User: The target is a YlxR family protein from a Chloroflexota bacterium, with the sequence MTSSHQRPKHIPTRMCISCRSTGAKRGLVRVVRTAEGRVAIDITGKRNGRGAYLCSNPSCWTTALERTSIQSALRLSTFTEEDRATLTSFARTLTLEQPMTSGDVSTRQHGG

The starting nanobody, numbered sequentially along its chain, is QVQLVESGGGLVQAGASLRLSCAASGSIFDDPFIAMGWYRQAPGKQRELVAAINVGFGLTNYADSVKGRFTISRDRAKNMVYLQMNSLKPEDTAVYYCNFRKASGPDVSASWGQGTQVTVSS

This is the structural model for those sequences.
Amino acid sequence: MTSSHQRPKHIPTRMCISCRSTGAKRGLVRVVRTAEGRVAIDITGKRNGRGAYLCSNPSCWTTALERTSIQSALRLSTFTEEDRATLTSFARTLTLEQPMTSGDVSTRQHGG
Amino acid sequence: QVQLVESGGGLVQAGASLRLSCAASGSIFDDPFIAMGWYRQAPGKQRELVAAINVGFGLTNYADSVKGRFTISRDRAKNMVYLQMNSLKPEDTAVYYCNFRKASGPDVSASWGQGTQVTVSS
Repeated sequence: MTSSHQRPKHIPTRMCISCRSTGAKRGLVRVVRTAEGRVAIDITGKRNGRGAYLCSNPSCWTTALERTSIQSALRLSTFTEEDRATLTSFARTLTLEQPMTSGDVSTRQHGG
Repeated sequence: QVQLVESGGGLVQAGASLRLSCAASGSIFDDPFIAMGWYRQAPGKQRELVAAINVGFGLTNYADSVKGRFTISRDRAKNMVYLQMNSLKPEDTAVYYCNFRKASGPDVSASWGQGTQVTVSS
């Protein structure tokens, strides 16, 4: 019994599906297709399922969400609006510029 | 409701270093949709972003004026975010505010600390 046909011990180069950056300077975020066919952000890098990578540049997320890059990379049967909204919300945490002092009115938790 | 407690401000001379801390209430580092950051406001100026971090991934972002001098970091176990400020200049004088934002399908919620003064003398 041999498993040696799967002997590449080095990991293939991970690249952003939008810009092909390897993440040496900014890191890559893994998105994963779950067993239910949903799309999730994979914080640990260990979630089961087919994965794809995007760098932390918000424009790469915009491009991927406007095109079929994520659907193709994850081989999705469907890409629900709920899953798209999840990825859009995550991308907003990566904003390079945040002039959010006047437009971010929360409810009354802290009084502003 | 996330509460933010800032500390570490003070008066220092140009060229010195200072470390700001922001303690957040609640369990925030399990959520990849949370960003925290530091903003500053000098008298007569608009509040501006200094540094931000996605706290779940540790991905960071900086204003051009502070790149190479300031470092934002997090400590997941302590629910803390830090701003290490090196090579301080008089232009860095401002009130520094810790900010919390959660971006999710509902409306974006945001919380601010009360601010800590940093004064850099020449």

Structures and binding outcomes alike are computed, with binding judged from the modelled interface rather than measured.

What happens with P32G and F57V together?

Model: Predicted affinity decreases. In the starting design, the binder's Pro32 in CDR1 and Phe57 in CDR2 both rest on the target's Ile41, Ile43 and Phe90, and Phe57 also reaches Val29 and Asp42. The mutant has no reliable docked structure. Both replacements remove nonpolar surface from a mostly hydrophobic patch, a plausible cause, though their effects cannot be separated. The starting design remains the reference.

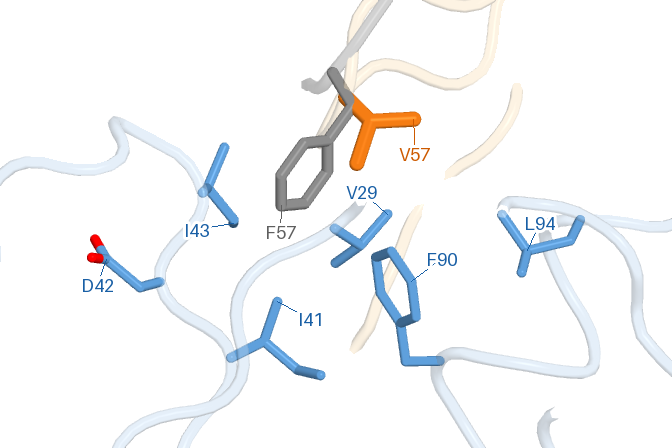
F57V beside the target's Val29, Ile41, Asp42, Ile43, Phe90 and Leu94, with the old side chain gray, the new one orange and target residues blue. Throughout, dashed lines are the polar contacts of just the one model drawn; the text follows the consensus of the predictions, so the two can differ.

User: What about I28T, in CDR1?

Model: Predicted affinity is about the same. Neither isoleucine nor threonine makes a lasting contact with the target here. The binder shifts, so that its Tyr39, Asn61 and Arg101 hydrogen-bond to the target's backbone while its Pro32 leaves the target's Phe90. The rearrangement brings no net benefit, and Ile28 stays.

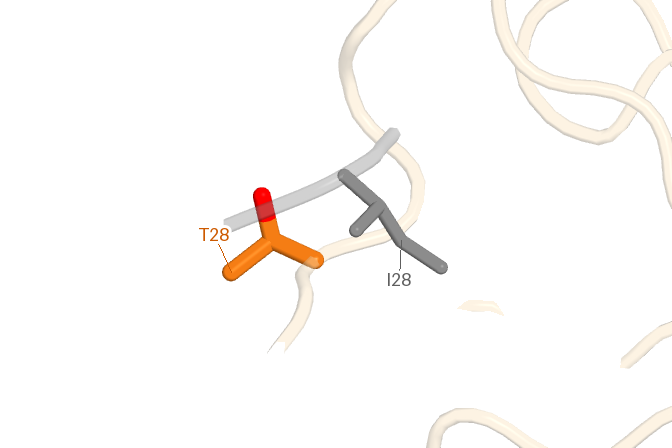
I28T, with no target residue near enough to be drawn.

User: And A110Y, in CDR3?

Model: This leaves predicted affinity essentially unchanged. The binder's Ala110 only grazes the target's Ser106, and tyrosine only grazes its Met100. The binder moves and gains a hydrogen bond from its Gly105 backbone to the target's Arg92, but the added ring finds little to lie against. The replacement is not kept.

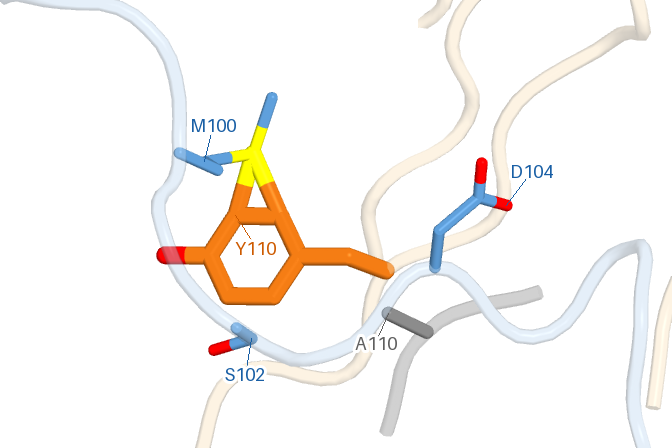
A110Y with the target's Met100, Ser102 and Asp104.

User: How does G56A, in CDR2, compare?

Model: Predicted affinity increases. Glycine and alanine both just brush the target's Ile43, and the binder's neighbouring Phe57 loses its contact with the target's Asp42, so the contacts do not explain the gain. Alanine allows fewer backbone conformations than glycine and may steady the loop. This mutant becomes the reference.

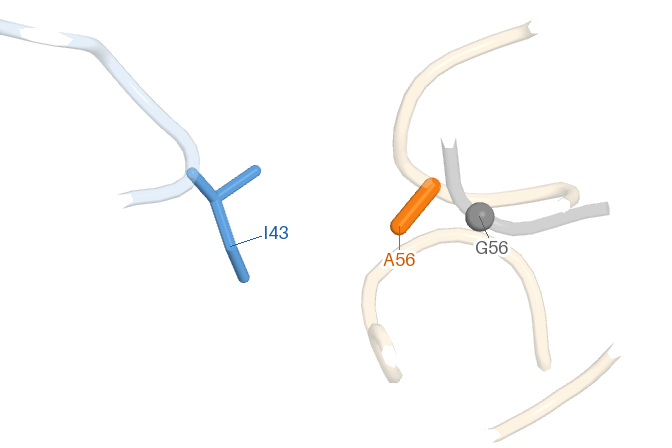
G56A next to the target's Ile43.

User: What does F57L do on that background?

Model: Predicted affinity is much lower. The binder's Phe57 spans the target's Val29, Ile41, Ile43 and Phe90, whereas with leucine the complex cannot be placed with confidence. Leucine is hydrophobic too, which suggests that the patch needs the reach and flat face of the ring. Phe57 stays.

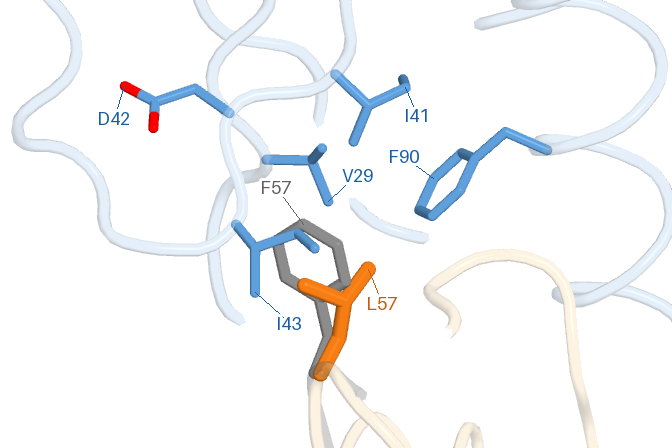
F57L, laid onto the reference pose, with the target's Val29, Ile41, Asp42, Ile43 and Phe90.

User: What about D30S in CDR1 with P106G in CDR3?

Model: The pair lowers predicted affinity. The binder's Asp30 lightly touches the target's Ile43, and serine holds no contact. Position 106 skims the target's Arg92 as either proline or glycine. The binder shifts, but so little direct contact is lost that the cause is unclear. A looser CDR3 is one possibility, though neither replacement is isolated. Both are dropped.

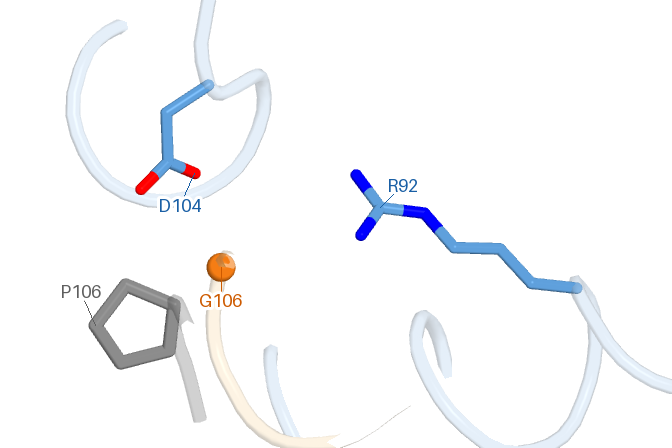
P106G with the target's Arg92 and Asp104.

User: How does P32S fare alone?

Model: Predicted affinity is lower. Serine touches the same target residues as proline, Ile43 and Phe90, but offers them a polar hydroxyl in place of a nonpolar ring. It also frees a backbone that proline restrains. Either could account for the loss, and the reference keeps Pro32.

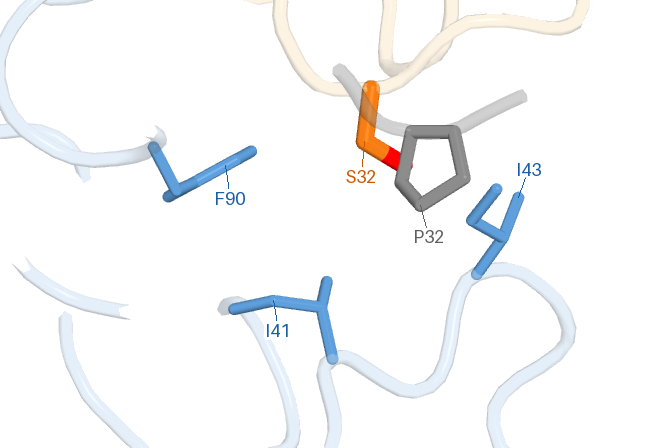
P32S against the target's Ile41, Ile43 and Phe90.

User: And P32Y?

Model: Predicted affinity decreases sharply. Tyrosine keeps the contacts with the target's Ile43 and Phe90 and adds Ile41, so touching more residues does not guarantee a better fit. Since both a small and a large side chain do worse, proline's compact shape and hold on the backbone probably matter. The reference is unchanged.

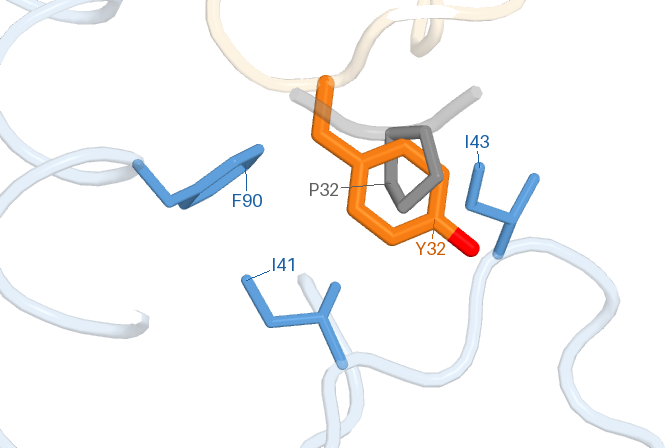
P32Y against the target's Ile41, Ile43 and Phe90.

User: What comes of combining P32H and F57M?

Model: This mutant has lower predicted affinity. Histidine, like tyrosine, adds the target's Ile41 to the contacts at binder position 32. Methionine at 57 still meets the target's Ile41, Ile43 and Phe90 but no longer Val29. The result fits a preference for proline and phenylalanine, without showing how much each replacement costs. Neither is carried forward.

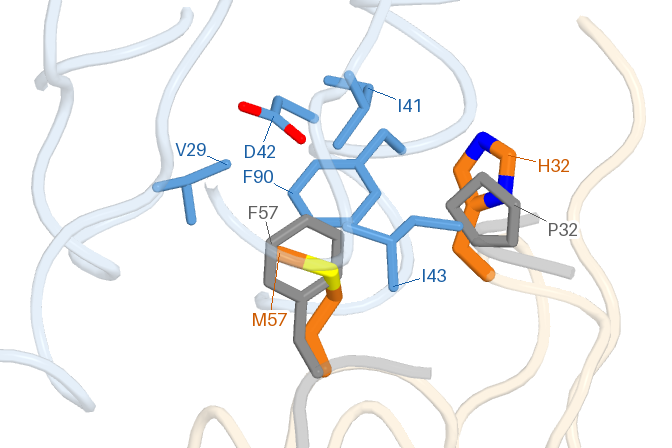
F57M and P32H with the target's Val29, Ile41, Asp42, Ile43 and Phe90.

User: What about D30K with F33I, both in CDR1?

Model: Predicted affinity goes down. The binder's Phe33 lies along a target helix, on Thr86, Ser89 and Phe90, and isoleucine keeps only the last two. Lysine at 30 grazes the target's Ile43, as aspartate does.

The binder also shifts. Its Pro32 leaves the target's Phe90, its Ala103 trades packing on the target's Ser89 for a backbone hydrogen bond, and its Arg101 gains a salt bridge to the target's Glu97. Thinner hydrophobic packing may outweigh the polar gains, but the charge reversal at 30 could contribute too. The reference stands.

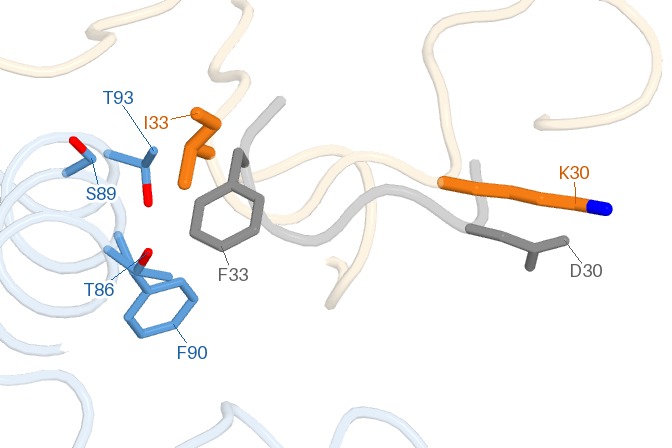
F33I and D30K with the target's Thr86, Ser89, Phe90 and Thr93.

User: What is the effect of L59I, in CDR2?

Model: Predicted affinity is higher. In the reference, the binder's Leu59 sits against the target's Ser56. Isoleucine keeps that contact and also meets the target's Leu94, while the binder's Ala103 loses a contact with the target's Arg92. The two side chains are the same size, so branching closer to the backbone probably gives a better fit here. The new reference carries G56A and L59I.

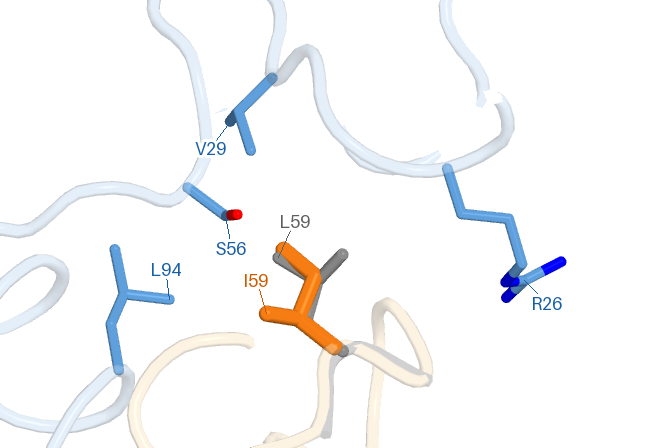
L59I among the target's Arg26, Val29, Ser56 and Leu94.

User: And I59T at the same position?

Model: There is a large decrease in predicted affinity. In place of isoleucine's packing on the target's Ser56 and Leu94, no dependable binding arrangement emerges. Threonine shares the branching but is shorter and polar, so the site seems to need nonpolar bulk as well as shape. Ile59 stays.

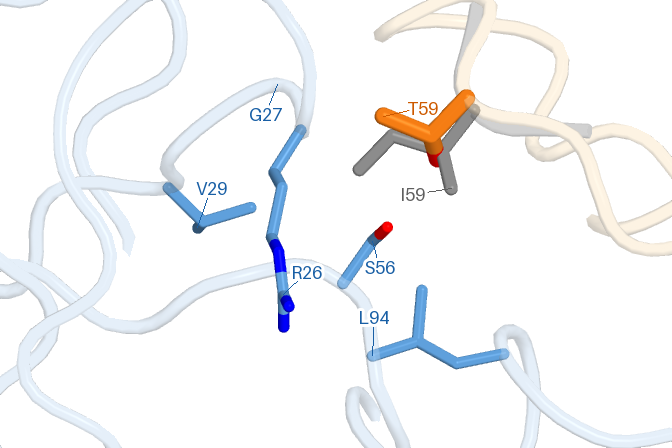
I59T among the target's Arg26, Gly27, Val29, Ser56 and Leu94.

User: How about V108I, in CDR3?

Model: Predicted affinity hardly moves. The extra carbon turns a glancing contact with the target's Arg92 into real packing, and the binder's Arg101 forms a salt bridge with the target's Glu97. Such contacts with long, flexible, charged side chains may be worth little here. The reference keeps Val108.

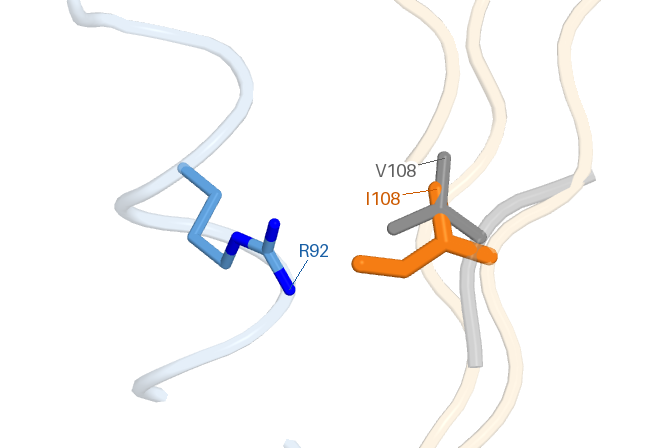
V108I beside the target's Arg92.

User: What if V108I comes with N54H, in CDR2?

Model: Predicted affinity is far lower. Ile108 again lies against the target's Arg92, and because it is neutral alone, N54H is the likely cause. The binder's Asn54 both hydrogen-bonds to and packs against the target's Thr93. Histidine keeps a hydrogen bond, but its packing moves to the target's Phe90. The ring may be too bulky for the place the small amide occupies. Neither replacement is kept.

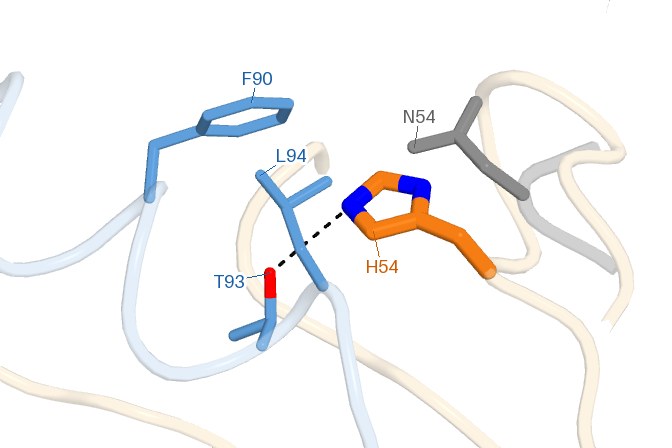
N54H with the target's Phe90, Thr93 and Leu94.

User: What does R101Y do, in CDR3?

Model: Predicted affinity drops steeply. The binder's Arg101 has no persistent target contact in the reference, yet tyrosine leaves the docking uncertain, so the contacts offer no explanation. Arginine does reach the target's Glu97 in some other mutants, and its charge or its influence on the loop may matter. Arg101 stays.

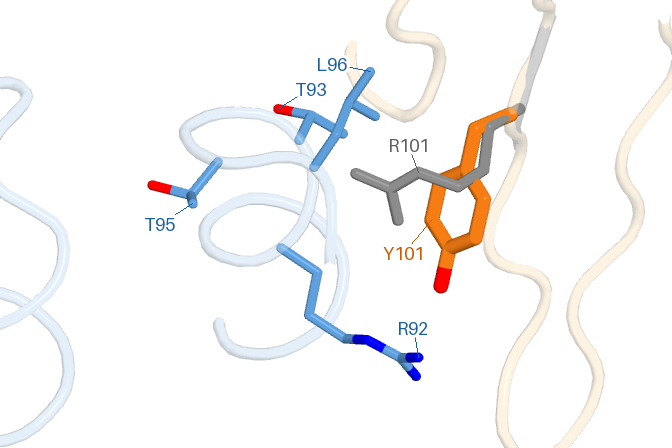
R101Y, laid onto the reference pose, with the target's Arg92, Thr93, Thr95 and Leu96.

User: And N99Y with A103F, both in CDR3?

Model: Together they increase predicted affinity. The binder's Ala103 rests on the target's Ser89, while phenylalanine covers Ser89, Arg92 and Thr93 along the helix. Asn99 in the binder has no stable contact, and tyrosine just reaches the target's Leu96. The binder shifts, with its Phe33 taking over from its Pro32 on the target's Ile41. The broader cover of the helix is a plausible source of the gain, but neither replacement is tested alone. This mutant becomes the reference.

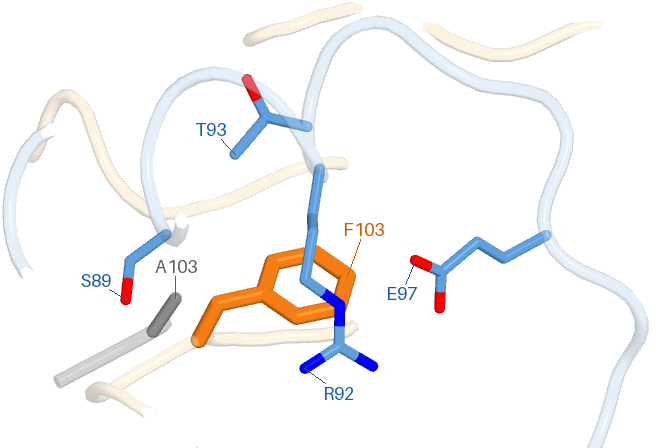
A103F with the target's Ser89, Arg92, Thr93 and Glu97.

User: Which design is best overall?

Model: The one carrying G56A, L59I, N99Y and A103F. Its predicted affinity is much higher than that of the starting design, and its interface is modelled with confidence.

Its sequence is QVQLVESGGGLVQAGASLRLSCAASGSIFDDPFIAMGWYRQAPGKQRELVAAINVAFGITNYADSVKGRFTISRDRAKNMVYLQMNSLKPEDTAVYYCYFRKFSGPDVSASWGQGTQVTVSS

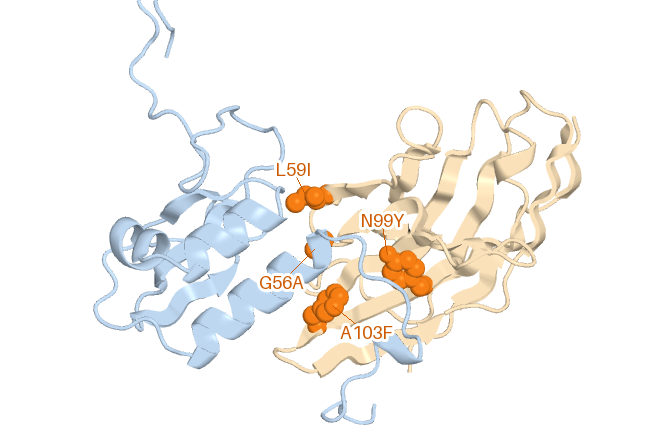
The whole final complex, with the target pale blue, the binder pale orange and the side chains that differ from the start as orange spheres.

User: What does this target want from a binder?

Model: The predictions favor well-fitted nonpolar cover of the target's Val29, Ile41, Ile43 and Phe90. The binder supplies it through an aromatic ring at 57 and a compact proline at 32, joined by Phe33, which also runs along the helix. Nearby, they favor isoleucine at binder position 59, against the target's Ser56 and Leu94, and alanine over glycine at 56.

On the helix, they favor the binder's small Asn54 hydrogen-bonded to the target's Thr93, and Phe103 across the target's Ser89, Arg92 and Thr93, although support for Phe103 comes only in combination with Tyr99. Past the helix, the binder's Arg101 pairs with the target's Glu97 in the final model, and its Tyr39, Leu49 and Asn61 meet the target's loop from Leu96 to Pro99.

The predictions argue against losing the ring at binder position 57, replacing Pro32, making 59 small and polar, or putting histidine at 54 or tyrosine at 101. The replacements at the peripheral positions 28, 108 and 110 bring no predicted gain, even when new contacts appear.